# Nanobody variants against an HPt domain-containing protein

The target was an HPt domain-containing protein from Negativicutes.

Target sequence: MTVYRIQIDQELADLIPGFMENRNSDIIQLTAALQQEDYAKIMVVGHTLKGIGGGYGFPVITDLGAAIEQAAKDQDIDKAYELVAELKAYLQSVEIVYE

Starting nanobody, numbered sequentially along the chain: DVQLVESGGGLVQPGGSLRLSCVASGFTISTAAMGWVRQAPGKGLEWVSYILPSGIKSYADSVEGRFAISRDNAKNTLYLQMNRLKPEDTAVYYCAKEYVPGTPTRVDPSQIAGQGTQVTVSS

Backbone model:
């Protein structure tokens, strides 16, 4: 079973639970947008993810956000589904260790 | 049962190239993030690159544009193509299973299972 142990700066400890809860909301929005082929919505959420991942210590979220945004720009719904599924699996696999 | 065997290192001149390989057994490399890390003499472990199950690739700033991570799922093998090598790239290189960096991008030694492969860049 895959577990990504992610070391996060102790100074961010109070912010991480809310940050992660917002990512669950993003998954819900992306899932609905995928079913409607709402590329504008997928693009906006992807862009937001691209912008916020690195600041909280999650470069994978930045990379997936950028890829989701690009899939929406390309109107590649199959790739968008794949990427959102990977984001969801990643978020379920993270174990945070504060340092 | 999980094994990672790194190879492909050696002595090379500045500006030269090497291709590192990491043969994995006991798990399928395409199902999790995989990465390369390195340890220069007298220094700690440094993140180099990762590849996600989707194929998305990422690189440390110090190697971006010069190194390329890839994998061959049929051979269960991870690769690192290293071009325009510099003396600063001298290190033991390890592949890492289920690897993603955090903040800071320090590497947890428990994520390394292989012996590594030595790369020496010297004029």
């Amino acid at each position: 079973m895959t577990v990504y142990r992610i070391q996060i700066d102790q100074e961010l400890a109070d912010l991480i639970p809310g940050f992660m809860e917002n990512r669950n909301s993003d998954i819900i929005q992306l899932t609905a947008a995928l079913q409607q082929e709402d590329y504008a919505k997928i693009m906006v959420v992807g862009h937001t993810l691209k912008g916020i991942g690195g600041g909280y210590g999650f470069p994978v979220i930045t990379d997936l956000g950028a890829a989701i945004e690009q899939a929406a720009k390309d109107q590649d719904i199959d790739k968008a589904y794949e990427l959102v599924a990977e984001l969801k699996a990643y978020l379920q696999s993270v174990e945070i260790v504060y340092e | 049962d999980v094994q990672l065997v790194e190879s492909g290192g050696g002595l090379v001149q500045p500006g030269g190239s090497l291709r590192l390989s990491c043969v994995a057994s006991g798990f399928t490399i395409s199902t999790a993030a995989m990465g390369w890390v390195r340890q220069a003499p007298g220094k700690g472990l440094e993140w180099v690159s990762y590849i996600l199950p989707s194929g998305i690739k990422s690189y440390a700033d110090s190697v971006e544009g010069r190194f390329a991570i890839s994998r061959d799922n049929a051979k269960n093998t991870l690769y690192l193509q290293m071009n325009r090598l510099k003396p600063e790239d001298t290190a033991v290189y390890y592949c890492a299973k289920e690897y993603v960096p955090g903040t800071p991008t320090r590497v947890d030694p428990s994520q390394i299972a292989g012996q590594g492969t030595q790369v020496t860049v010297s004029s």

All structures and binding outcomes here were computed by a prediction model, and none was measured experimentally.

## Around target Asp63 and Glu86

Trial 1 made the replacement S58R in the binder, whose Ser58 hydrogen-bonded to Asp63 on a target helix. It was predicted to be about neutral, and the starting design remained the parent, the best design so far. Arg58 formed a salt bridge with target Asp63 and lay against target Pro59. The cost of ordering a long side chain may have offset these contacts in this background.

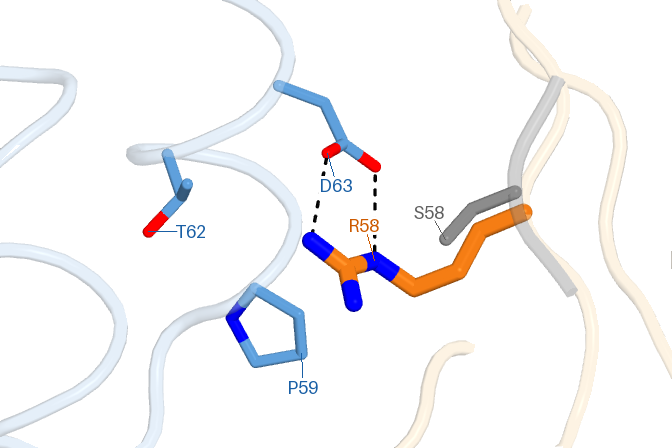
S58R near target Pro59, Thr62 and Asp63, with the old side chain gray, the new one orange and target residues blue. In every panel, a dashed line is a polar contact in that particular model; a bond that most other predictions lack is treated as absent in the text.

Trial 2, P53S, replaced a binder proline that rested against target Glu86. Computed binding went down sharply, and the nanobody could not be placed reliably. Proline restricts the backbone, so serine may have loosened the loop facing Glu86.

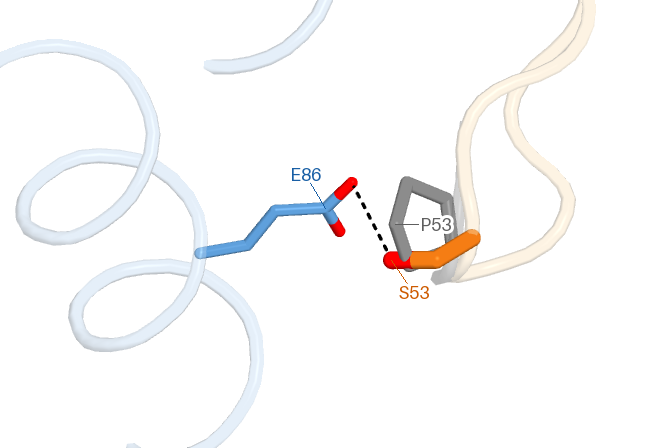
P53S beside target Glu86.

Trial 3 combined Y50W, L52M and T103Y. Binder Tyr50 touched target Val60 and hydrogen-bonded to Asp63, while binder Leu52 covered target Val60 and Leu64. Binder Thr103 paired its backbone with target Gln7 and Asp9 and touched Gly57. Predicted affinity fell steeply, with no dependable complex to inspect. Larger rings could have crowded either site, but the three effects were not separable.

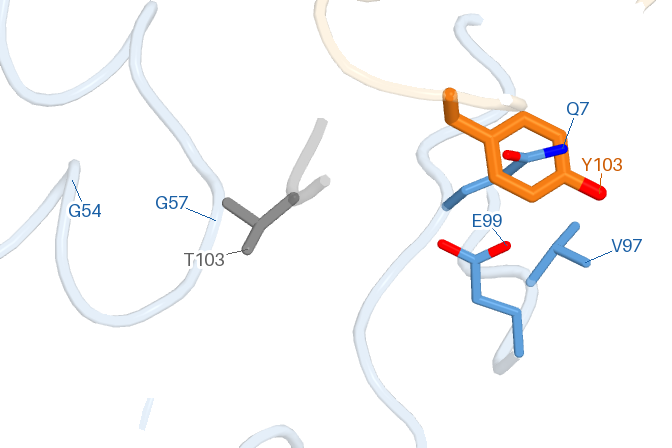
T103Y laid onto the parent's pose, near target Gln7, Gly57 and Glu99.

Trial 4 paired Y50F with S54K, at binder residues that hydrogen-bonded to target Asp63 and Glu86, respectively. The variant was far inferior by the score, and its binding mode was uncertain. Both replacements removed a hydroxyl, so lost bonds to the two carboxylates were a plausible cause.

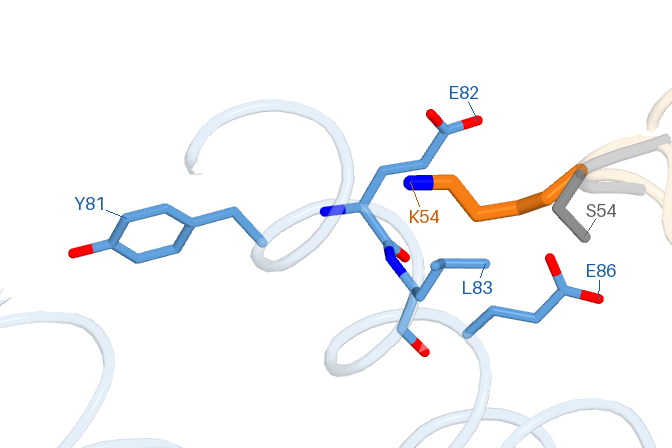
S54K laid onto the parent's pose, near target Glu82, Leu83 and Glu86.

## The target's N-terminal strand and helical flank

Trial 5 introduced E98V and D108Y. Binder Glu98 sat against target Thr2 and Tyr4, whereas binder Asp108 only grazed target Arg5 and Gln7. The pair was predicted to be strongly deleterious and gave no trustworthy pose. A short, branched valine might not reach as glutamate did, although the new tyrosine could also have been responsible.

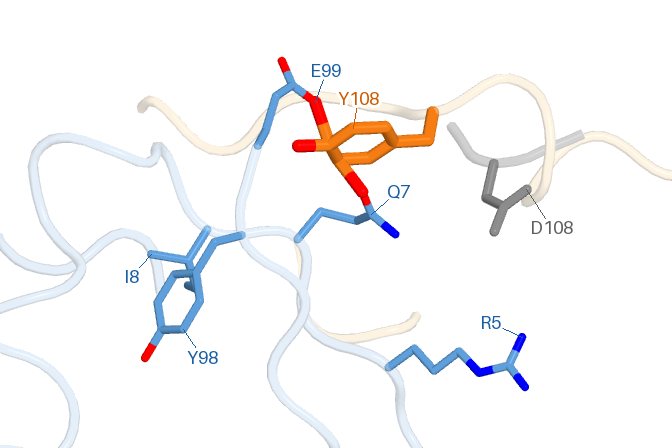
D108Y near target Arg5, Gln7 and Glu99.

In trial 6, K57T and E98M altered binder Lys57, which had no lasting target contact, and Glu98, which met target Thr2 and Tyr4. Computed binding dropped far below the parent's, leaving the interface unresolved. Methionine kept roughly the length of glutamate, so the loss of its polar end may have mattered.

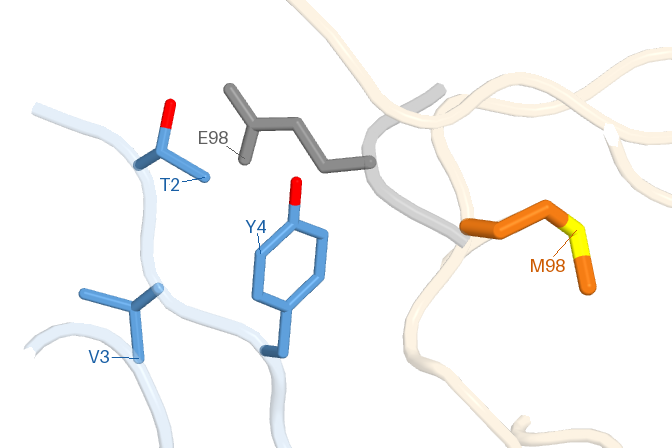
E98M laid onto the parent's pose, beside target Thr2, Val3 and Tyr4.

Trial 7 tested I56Y, where the binder's isoleucine leaned on target Ala67. Predicted affinity fell by a wide margin, and no clear docking position emerged. The space against this helix probably accommodated a compact aliphatic group more easily than a long aromatic one.

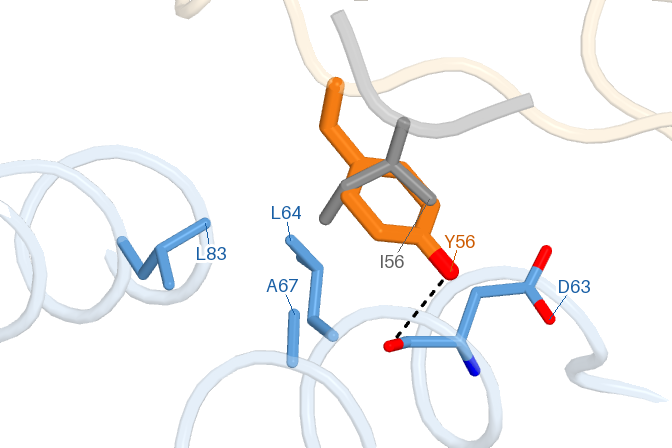
I56Y near target Asp63, Leu64, Ala67 and Leu83.

Trial 8 made A32G and A33T. Binder Ala32 brushed target Thr2 and Tyr4, and binder Ala33 nestled against that tyrosine with a backbone hydrogen bond to it. The result was much inferior by the score, with no reliable contacts to read. Threonine may have been too bulky for so close an approach, or glycine may have made the loop too mobile.

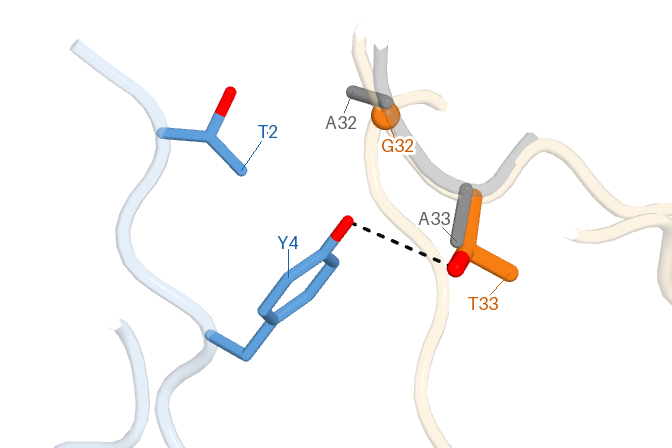
A32G and A33T beside target Thr2 and Tyr4.

Trial 9, E98F, changed only the binder glutamate lying against target Thr2 and Tyr4. Computed binding went down heavily, and the model did not settle on a complex. All three hydrophobic residues tried here belonged to poor variants, suggesting a need for glutamate's polarity or shape, though only this trial isolated the position.

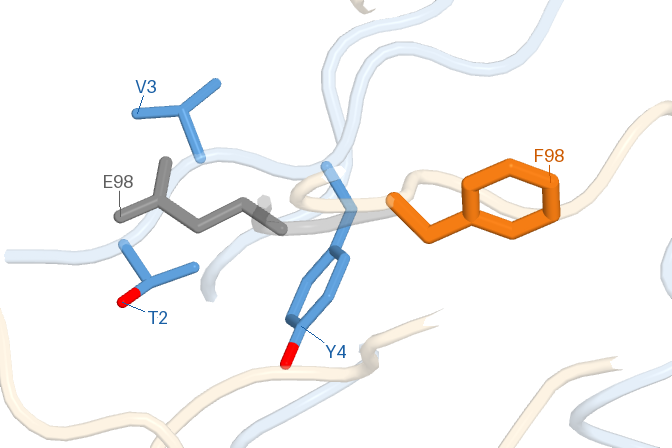
E98F beside target Thr2, Val3 and Tyr4.

## Binder position 58 and the binding loops

Trial 10 combined S58K, P101V and T103S. In the parent, binder Ser58 bonded to target Asp63, binder Pro101 touched target Pro59, and binder Thr103 ran along the backbone of target Gln7 and Asp9. The set was predicted to be highly deleterious, and its placement was doubtful. Losing proline's rigidity or threonine's branching could have disturbed the long CDR3 loop, but the lysine could not be excluded.

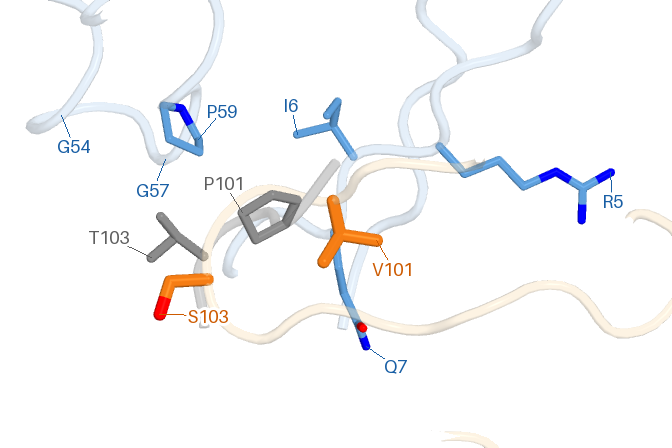
P101V and T103S near target Ile6, Gln7, Gly57 and Pro59.

Trial 11 brought in S58H, P104K and R106K. Binder Ser58 bonded to target Asp63, binder Pro104 skimmed target Gln7 and Glu99, and binder Arg106 formed a salt bridge with that glutamate. Predicted affinity rose, and this variant became the parent.

Binder His58 kept the hydrogen bond to target Asp63 and also pressed against it, as did binder Ile56. Binder Lys104 gained a salt bridge to target Asp9, while Lys106 gave up the one to target Glu99. Binder Thr103 now touched target Ile8 and exchanged its backbone pairing with Asp9 for a different hydrogen bond to that backbone. The new charge pair and added packing probably outweighed the lost bridge, though no single replacement could be credited.

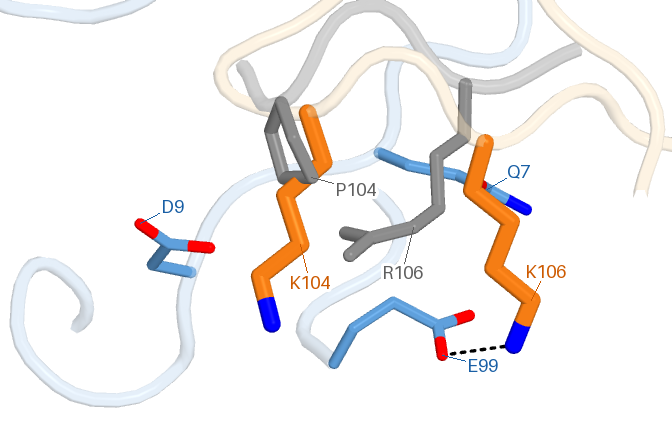
P104K and R106K near target Gln7, Asp9 and Glu99.

Trial 12 added A32R and K57T. Binder Ala32 had only glancing contact with target Thr2 and Tyr4, and binder Lys57 had no consistent partner. Computed binding went up, and both replacements were carried forward. Arg32 still only brushed the same residues, Thr57 grazed target Asp63, and binder Thr103 gained a hydrogen bond to the backbone of target Gln7. These small changes did not clearly explain the gain. Tolerance of K57T here did point toward E98M as the problem in trial 6.

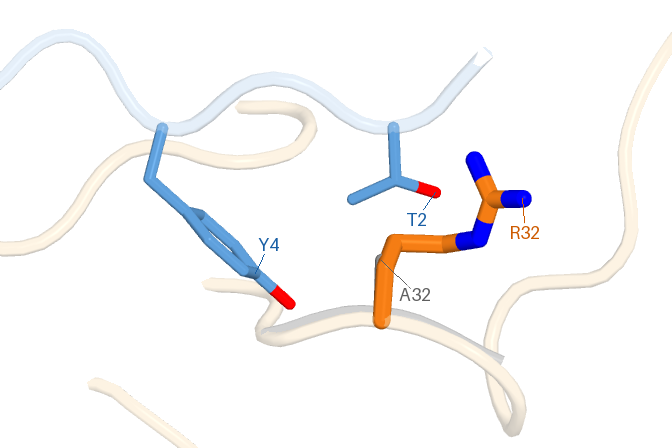
A32R beside target Thr2 and Tyr4.

## The target's helical face and Asp9 edge

Trial 13 joined S54T with I56Y. Binder Ser54 held target Glu86 through backbone and side-chain hydrogen bonds, and binder Ile56 lay on target Asp63. The variant was markedly inferior by the score and lacked a credible pose. I56Y had been damaging alone and could have accounted for this, leaving the effect of threonine unknown.

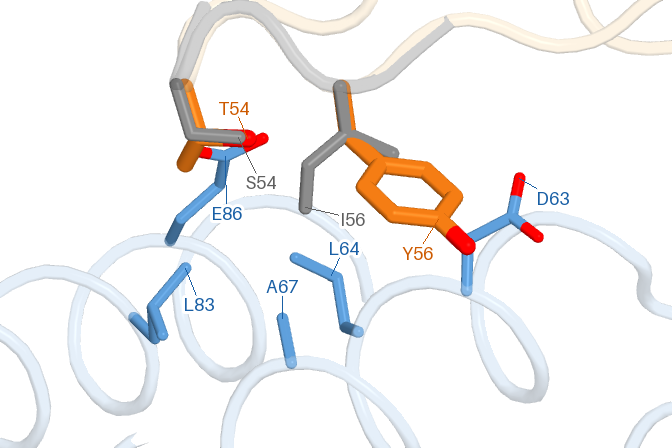
S54T and I56Y laid onto the parent's pose, near target Asp63, Ala67 and Glu86.

Trial 14 made Y50H, L52R and H58K. Binder Tyr50 contacted target Pro59, Val60 and Asp63, binder Leu52 covered target Val60 and Leu64, and binder His58 bonded to target Asp63. Predicted affinity fell greatly, and the arrangement of the chains became uncertain. Placing arginine's charge on a hydrophobic patch was a likely penalty, possibly compounded by the other replacements.

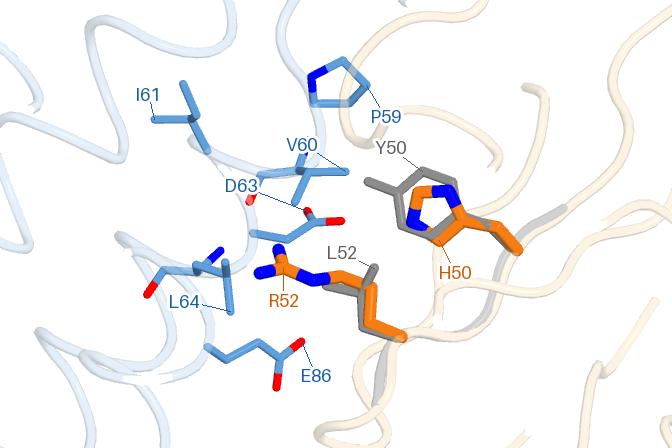
Y50H and L52R laid onto the parent's pose, near target Pro59, Val60, Asp63 and Leu64.

Trial 15, H58R, replaced the binder histidine that touched and hydrogen-bonded to target Asp63. It was predicted to be strongly beneficial and gave the new parent. Arg58 formed a salt bridge with Asp63 and lay against target Pro59, while binder Lys104 lost a contact with target Glu99. Charge pairing plausibly favored arginine over histidine. However, the same contacts had brought no gain over serine in trial 1, so the benefit may have depended on the intervening replacements.

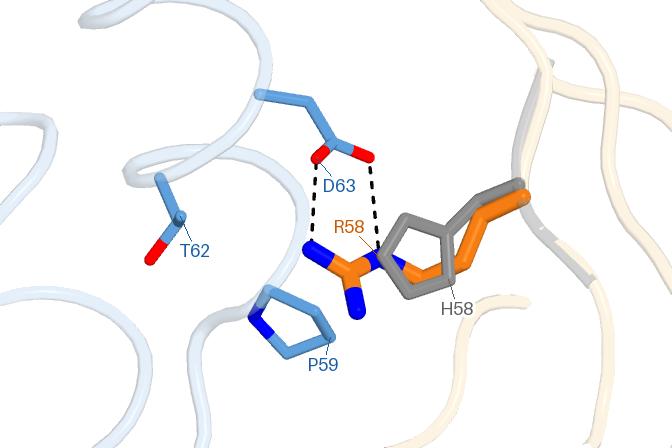
H58R near target Pro59, Thr62 and Asp63.

Trial 16 combined T103R and K104G. Binder Thr103 hydrogen-bonded to target Gln7 and Asp9 and touched Ile8, while binder Lys104 paired with the charge of Asp9. Computed binding went down substantially. Arg103 kept the backbone pairing with target Gln7, took over the Asp9 salt bridge, touched target Leu12 and Gly57, and bonded to the backbone of target Gly55. These contacts apparently could not make up for threonine's close hydrogen bonds, the missing lysine or glycine's added flexibility.

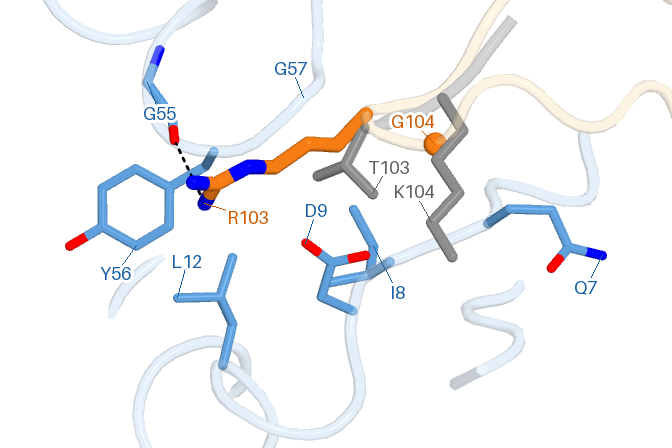
T103R and K104G near target Gln7, Asp9, Leu12, Gly55 and Gly57.

Trial 17 tested S54R at the binder serine hydrogen-bonded to target Glu86. Predicted affinity fell far below the parent's, with no well-defined complex. Despite its complementary charge, arginine was probably too large to reproduce serine's short-range bonding.

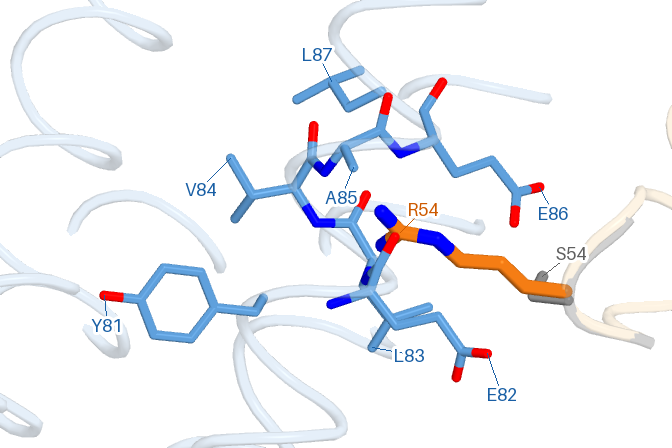
S54R laid onto the parent's pose, near target Glu82, Leu83 and Glu86.

## The whole interface

The best design came from trial 15 and carried A32R, K57T, S58R, P104K and R106K relative to the start. Its computed binding was far above the starting design's, and its interface was confidently predicted. In that model, binder Arg32 hydrogen-bonded to target Thr2, and binder Glu98 to the backbone of target Val3.

Final sequence: DVQLVESGGGLVQPGGSLRLSCVASGFTISTRAMGWVRQAPGKGLEWVSYILPSGITRYADSVEGRFAISRDNAKNTLYLQMNRLKPEDTAVYYCAKEYVPGTKTKVDPSQIAGQGTQVTVSS

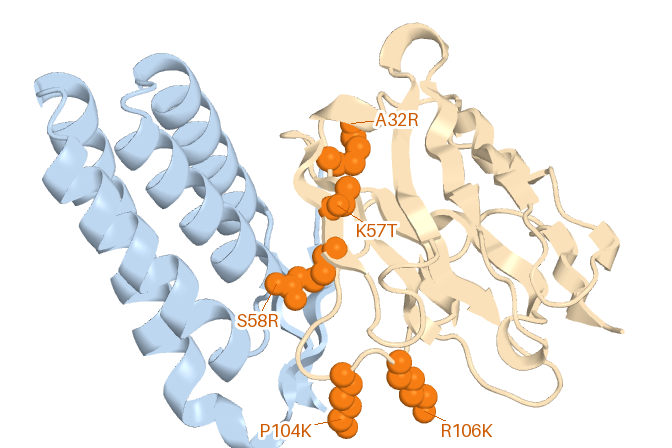
The final complex, with the target pale blue, the binder pale orange and side chains that differ from the start as orange spheres.

On the target's helices, the predictions favor covering Val60 and Leu64 with binder Tyr50 and Leu52, and surrounding target Asp63 with the tyrosine hydroxyl, an aliphatic Ile56 and a positive Arg58. Target Glu86 appears best served by the binder's rigid Pro53 and small, hydrogen-bonding Ser54.

Along the target's N-terminal strand, they favor a small Ala33, a polar Glu98 and a hydrophobic Val100 on the binder around target Tyr4, with binder Pro101 against the nearby target Pro59. Binder Thr103 supplies close hydrogen bonds to the strand, and Lys104 a positive partner for target Asp9.

The predictions argue against bulky residues at binder positions 54 and 56, hydrophobic replacements at 98 and loss of Pro53. Less certainly, since those replacements came in groups, they also discourage disturbing binder Ala33, Tyr50, Leu52 or Thr103.